# Side-chain replacements in a nanobody against a DUF1905 protein

The target was a DUF1905 domain-containing protein from an unclassified Modestobacter.

Target sequence: MTTTSQPVDAAFSCVIAKDGAFPTYLELPGSAEVLGTRRAVRVAGTLDGHPFAATLMPSGRGPHWLPLKKALCAQIGKSEAGAPVQVHLAERAG

Starting nanobody: DVQLQASGGGSVQAGGSLRLSCVASQNISETDTMGWYRQVPGSQRERVALIFLELTMYAGSVEGRFTISRDNAKNSIYLQMNNLKPEDSAVYYCRADGEDAYWGQGTQVTVSS

Predicted structure:
């Protein structure tokens, strides 16, 4: 019997990226290797210690992207390109 | 394996419009990232637009003029290109990103002044 949620203990040091009218996002270096896939993965964890859940986006460059919607930016108090964000992934849906 | 077929290119005068289409094989996941890229000879391909679930993203140079859309039932994405400029002339490629990345063959867009 396979569980629908699996523990992950992965940390990423990211910076907020923004390009024109694109929503802000984080690029998670090495995430494909940590998660064992380049496909979209549902995850839960923290951003600068604030709880979040989201679906990681395949980026076409190997690492996943985490889109930062307005609500997430408000929770972490950051929205400017270049701002550092510490990401911890605690769980993944499988 | 995934095959992508891009179409809809052509020649138009500046200010004109074109609609590009990209049809994927039935093997593409609905949660893959789909996108349009373009390339001018002698340069690397540059990202033009991406779509992931309900999220769309655009290069600053095309913001407000181009619209990407997706029809999951037809395994297709589209690029509506309005108010075209000579700088938009390029070969346009569609791309799918999931476990693997796939490129379509290009379709030429030529915008004359």
């Amino acid at each position: 019997m396979t569980t629908t949620s699996q523990p992950v203990d992965a940390a990423f040091s990211c910076v907020i990226a923004k390009d024109g009218a694109f929503p802000t996002y984080l690029e998670l270096p090495g995430s494909a290797e940590v998660l064992g896939t380049r496909r979209a993965v549902r995850v839960a964890g923290t951003l600068d210690g604030h709880p979040f859940a989201a679906t990681l986006m395949p980026s076409g460059r190997g690492p996943h992207w985490l889109p930062l919607k307005k609500a997430l930016c408000a929770q972490i108090g950051k929205s400017e390109a270049g701002a550092p964000v510490q990401v911890h992934l605690a769980e993944r849906a499988g | 394996d995934v095959q992508l077929q891009a179409s809809g290119g052509g020649s138009v005068q500046a200010g004109g419009s074109l609609r590009l289409s990209c049809v994927a094989s039935q093997n593409i996941s609905e949660t893959d990232t789909m996108g349009w890229y373009r390339q001018v000879p002698g340069s690397q391909r540059e990202r033009v637009a991406l779509i992931f679930l309900e999220l769309t993203m655009y290069a600053g140079s095309v913001e407000g003029r181009f619209t990407i859309s997706r029809d999951n039932a037809k395994n297709s994405i589209y690029l509506q290109m309005n108010n075209l400029k000579p700088e938009d002339s390029a070969v346009y490629y569609c791309r799918a990103d999931g476990e693997d990345a796939y490129w379509g063959q290009g379709t030429q867009v030529t915008v004359s002044s």

Residues are numbered sequentially along each chain, not by an antibody scheme. All structures and binding effects here came from prediction, not from laboratory tests.

The binder's CDR2 laid Phe52 against target Ala40, Thr55, Met57 and Pro58, and its own Met57 against target Phe22, Pro23, Tyr25 and Trp65. Binder Thr33 and Arg95 hydrogen-bonded to the target backbone at Pro58 and Gly60, respectively, while framework Arg47 formed a salt bridge with target Asp19. Each variant was built on the best design so far, the incumbent, and compared with it.

## L55I and R95M

The predicted effect of L55I and R95M on binding was a large reduction. Binder Leu55 had rested on target Pro23 and Pro67, and methionine could not supply Arg95's hydrogen bond. No reliable pose emerged, leaving the cause uncertain.

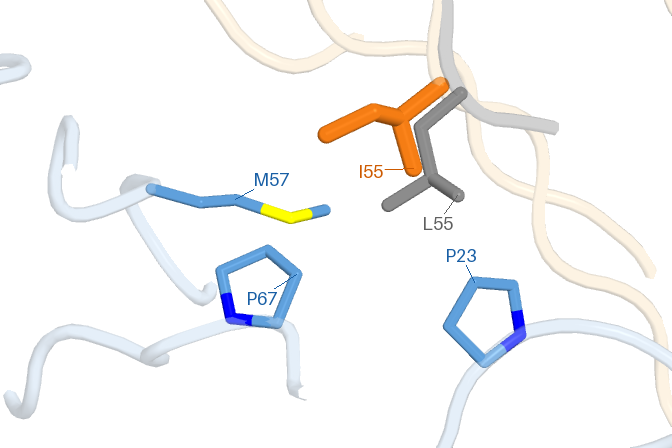
L55I near target Pro23, Met57 and Pro67, with the old side chain gray, the new one orange and target residues blue. Dashes in these pictures mark polar contacts in a single prediction; the text counts only contacts that most of the models share.

## L55Y and M57I

L55Y and M57I loosened the binder's modelled grip. Its Tyr55 left the prolines and hydrogen-bonded to target Lys69. Its Ile57 kept target Phe22 and Pro23 but lost Tyr25 and Trp65, perhaps because a branched chain reaches less far than methionine.

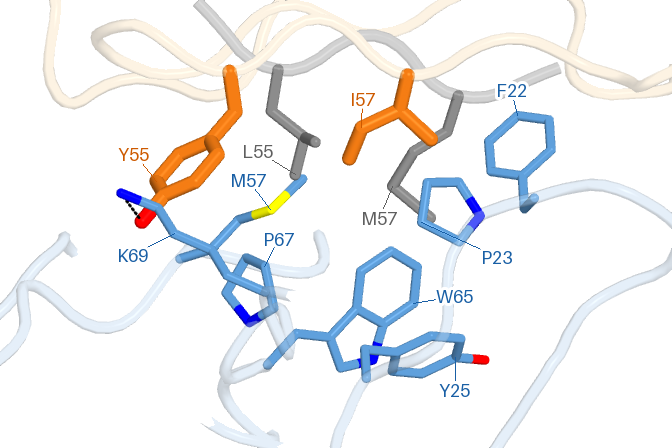
M57I and L55Y among target Phe22, Pro23, Tyr25, Trp65 and Lys69.

## F52G and Y58R

With F52G and Y58R, the predicted association deteriorated sharply. Glycine gave up nearly all the packing of the binder's Phe52 ring, and its Arg58 only grazed target Phe22, where tyrosine had rested. A new salt bridge from binder Asp32 to target Arg39 evidently did not compensate.

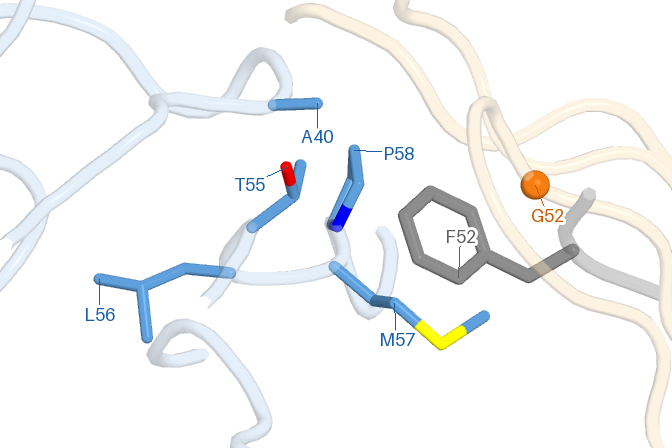
F52G beside target Ala40, Thr55, Met57 and Pro58.

## T33N and D97E

Introducing T33N and D97E decreased the computed affinity. Binder Asn33 kept the hydrogen bond to target Pro58 but no longer packed against that residue. The longer Glu97 reached target Ser59 as well as Gly60, though neither offered its charge a partner.

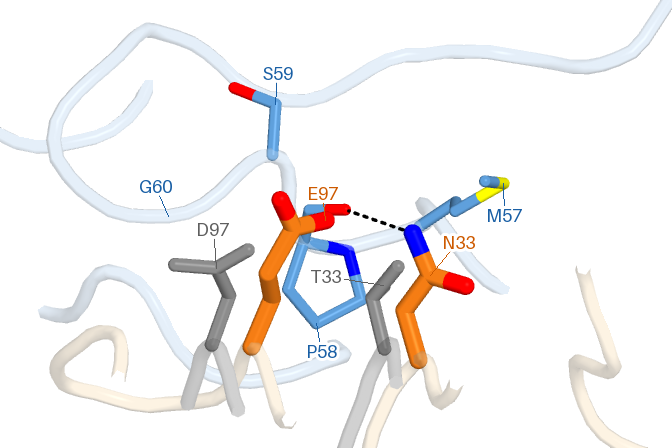
D97E and T33N along target Met57 to Gly60.

## F52R and R95Y

The expected effect of F52R and R95Y was a steep fall in binding. No dependable pose was found. Putting a charge on Phe52's largely nonpolar patch may have been costly, as may losing the binder's Arg95.

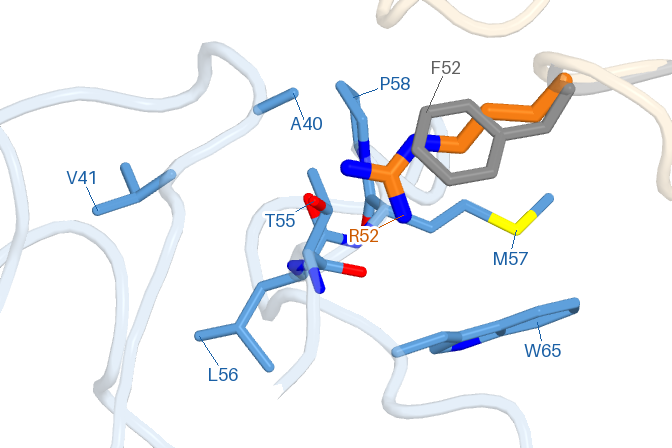
F52R, overlaid on the incumbent's pose, near target Ala40, Thr55, Met57 and Pro58.

## L55K, Y58F and G98W

L55K, Y58F and G98W weakened the predicted hold. Binder Lys55 sat near target Lys69, where like charges probably repelled, and Phe58 only brushed target Ala21 and Phe22. Binder Trp98 gained packing on target Arg39, but the hydrogen bond to target Gly60 disappeared.

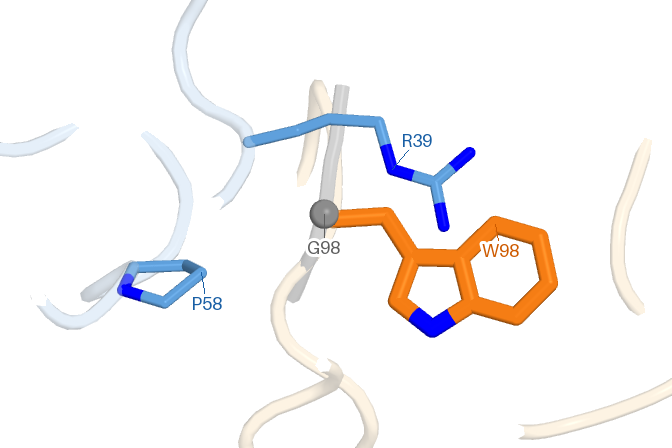
G98W beside target Arg39 and Pro58.

## L55V and R95E

With L55V and R95E, the modelled association became much poorer. The binder's shorter Val55 lost the target prolines and only skimmed Lys69. Its Glu95, unable to donate arginine's hydrogen bond, made no lasting contact.

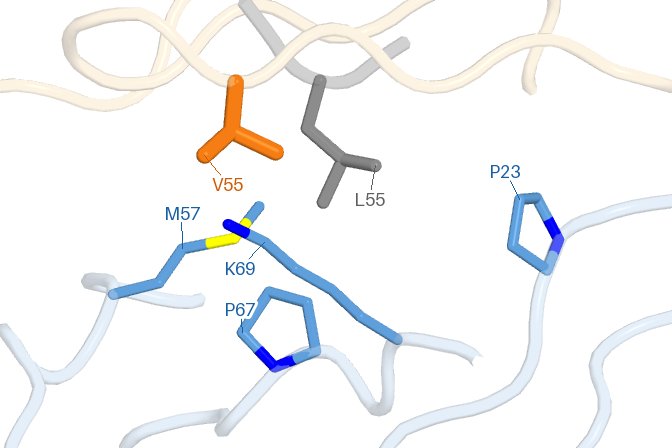
L55V near target Pro23, Pro67 and Lys69.

## A59L and D97S

Introducing A59L and D97S increased the predicted affinity. Binder Leu59 packed against target Ala21, whereas alanine had only brushed Phe22. Binder Ser97 lay against target Ser59 rather than Gly60, and Arg95's hydrogen bond shifted the same way. Added nonpolar contact or removal of an unpaired charge could explain the gain. Both replacements were carried forward.

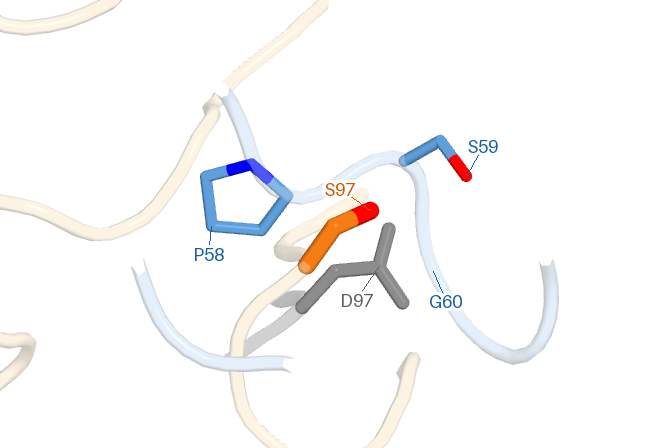
D97S beside target Pro58, Ser59 and Gly60.

## T33M and Y58A

The computed effect of T33M and Y58A was reduced binding. Binder Met33 packed on target Met57 and Pro58 but, lacking threonine's hydroxyl, lost the backbone hydrogen bond. The binder's Tyr58 was by now only lightly engaged, so the contacts pointed more toward position 33.

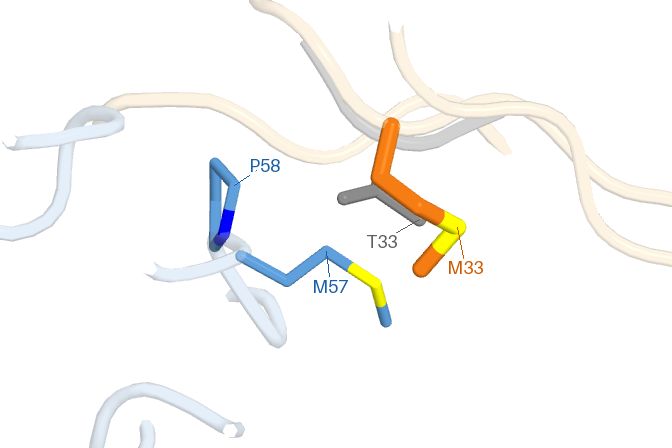
T33M against target Met57 and Pro58.

## L59D, S97G and G98A

L59D, S97G and G98A greatly loosened the predicted grip, and no credible pose remained. Aspartate put a charge where the binder's leucine had met target Ala21, and glycine removed the side chain touching target Ser59. The role of Ala98, at a position previously in faint contact, was unclear.

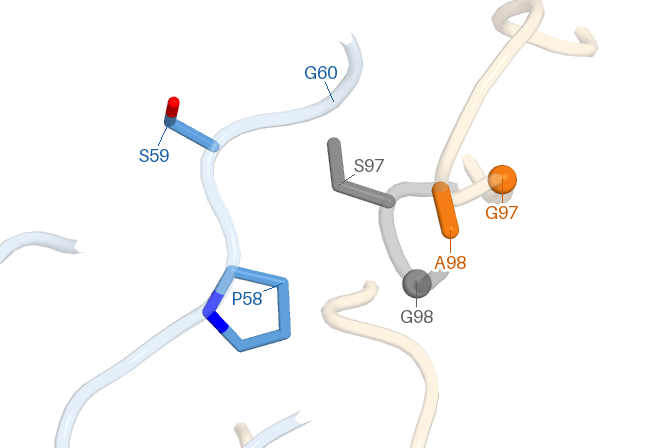
G98A and S97G near target Pro58, Ser59 and Gly60.

## F52I and D100I

With F52I and D100I, the expected association worsened greatly. The binder lost both the flat ring that covered target Ala40 and Thr55 to Pro58 and the acid that paired with target Arg61. Without a trustworthy pose, the contacts could not show which mattered more.

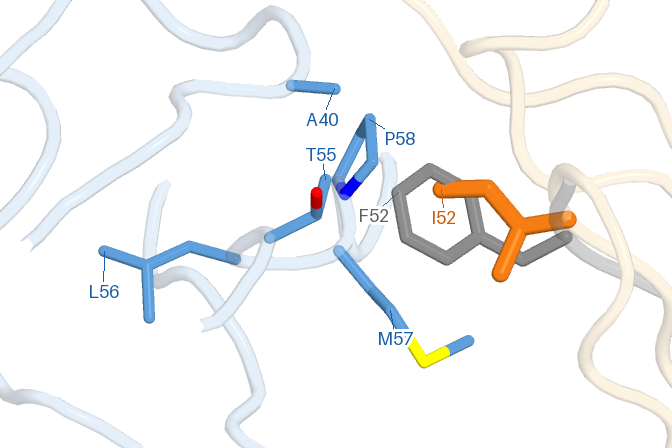
F52I near target Ala40 and Thr55 to Pro58.

## F52V and S97Q

Introducing F52V and S97Q sharply decreased the modelled affinity. Binder Val52 retained only target Ala40 and Met57, suggesting that a small hydrophobic group could not cover the patch. Binder Gln97 met target Pro58 instead of Ser59, and Thr33 lost its hydrogen bond.

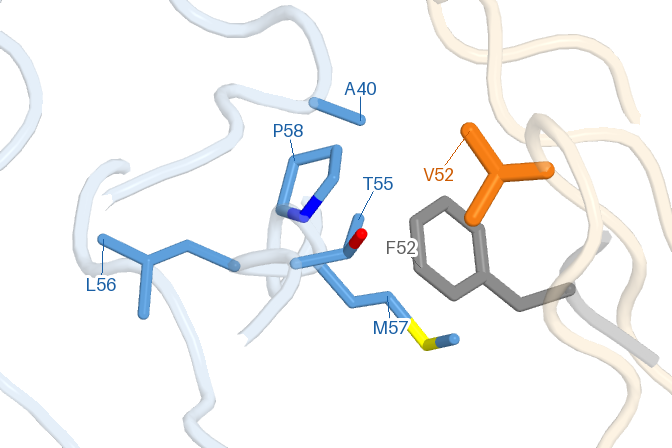
F52V beside target Ala40, Thr55, Met57 and Pro58.

## L55D and G98N

The predicted effect of L55D and G98N was improved binding. Binder Asp55 traded packing on target Pro67 for a salt bridge with Lys69, a plausible source of the gain, while Asn98 touched the target as lightly as glycine had. Elsewhere, binder Ser97 hydrogen-bonded to target Pro58 and Asp100 paired with target Arg38, although Glu99 lost hydrogen bonds. This variant became the incumbent.

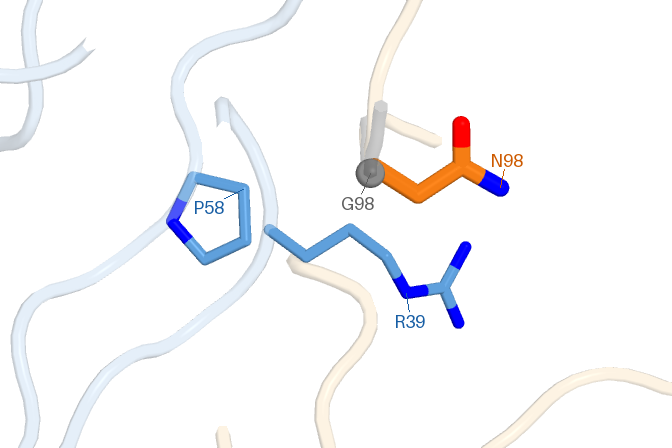
G98N near target Arg39 and Pro58.

## L59A, S97D and N98G

The binder was altered by L59A, S97D and N98G, which slackened its computed grip. These reversions left Asp55 as the only change from the start. Binder Ala59 lost leucine's packing on target Ala21 and Phe22, and the hydrogen bonds from binder positions 95 and 97 to target Ser59 and Pro58 vanished. At least one of the reverted residues had apparently been helping.

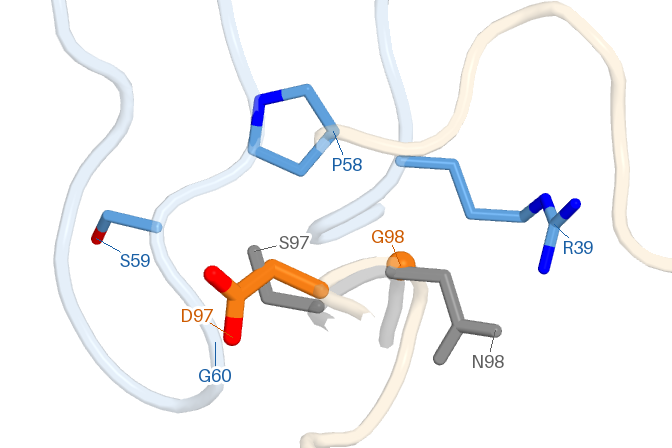
S97D and N98G near target Arg39, Pro58, Ser59 and Gly60.

## M57L and D100Y

With M57L and D100Y, the predicted association declined. Binder Leu57 kept target Phe22 and Pro67 but exchanged target Met57 for Pro23. Neutral Tyr100 forfeited the binder's salt bridges to target Arg38 and Arg61, the more obvious loss.

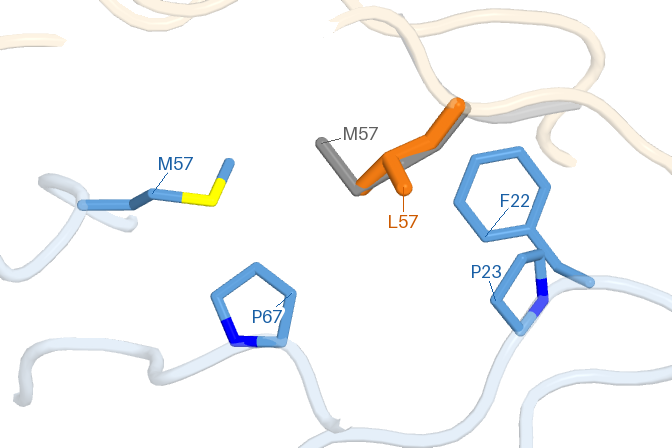
M57L among target Phe22, Pro23, Met57 and Pro67.

## E30I, M57F and S97L

Introducing E30I, M57F and S97L raised the expected affinity. Binder Phe57 kept methionine's partners and added target Ala21. Binder Leu97 gave up a hydrogen bond but spread across target Ser59, Gly60 and Trp65. Broader nonpolar packing probably helped, while position 30 made no stable contact before or after. All three replacements were kept.

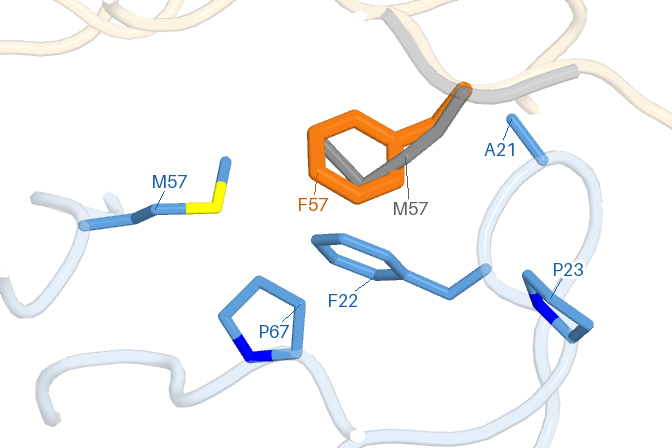
M57F among target Ala21, Phe22, Pro23, Met57 and Pro67.

## D32N and D55F

The modelled effect of D32N and D55F was a large loss of binding. Binder Phe55 leaned on target Lys69 but could not pair with its charge, and Phe57 lost target Ala21 and Phe22. Binder Asn32 also lost aspartate's slight contact with target Arg39 and Pro58.

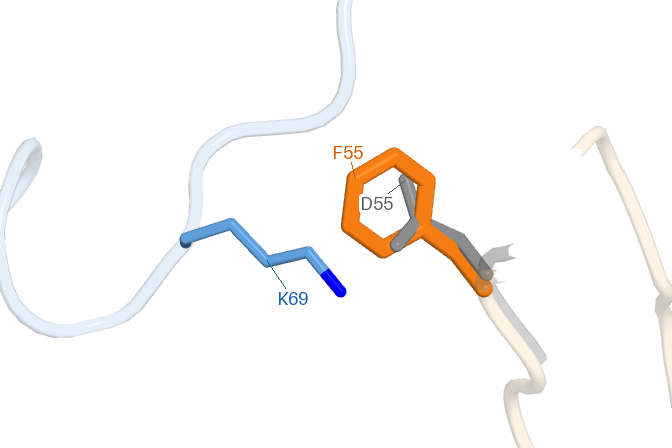
D55F beside target Lys69.

## The resulting design and what the target wants

The best design carried E30I, L55D, M57F, A59L, D97L and G98N. It was predicted to bind far better than the start, with a confidently modelled interface.

Its sequence: DVQLQASGGGSVQAGGSLRLSCVASQNISITDTMGWYRQVPGSQRERVALIFLEDTFYLGSVEGRFTISRDNAKNSIYLQMNNLKPEDSAVYYCRALNEDAYWGQGTQVTVSS

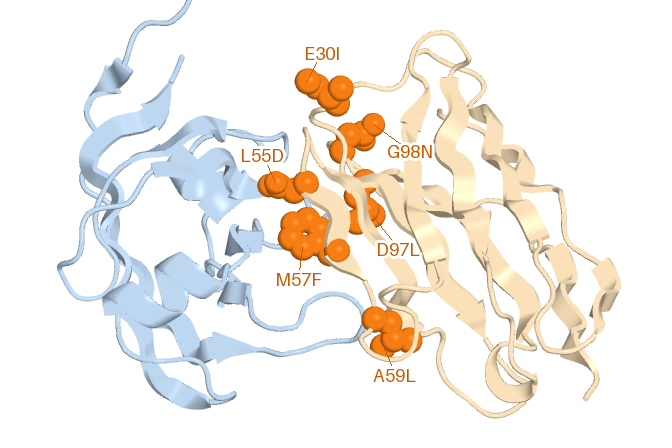
The whole final complex, with the target pale blue, the binder pale orange and side chains that differ from the start as orange spheres.

Because replacements always came in groups, individual preferences remain inferences. The predictions favor a nonpolar core of binder residues: Phe52 over target Ala40 and Thr55 to Pro58, Phe57 against target Ala21, Phe22, Met57 and Pro67, Leu59 by target Gly20, and Leu97 reaching target Trp65. Around it, they favor complementary charges, with binder Asp55 facing target Lys69, Asp100 facing Arg61 and Arg47 facing Asp19. Binder Thr33 appears to suit the target backbone at Pro58.

They disfavor smaller or charged replacements for binder Phe52, a positive charge at position 55, an acid at 59 or 97, and loss of the acids at 55 and 100. Binder Arg95 also looks worth keeping: it was not among the final design's main contacts, but every variant that replaced it was predicted to bind far worse.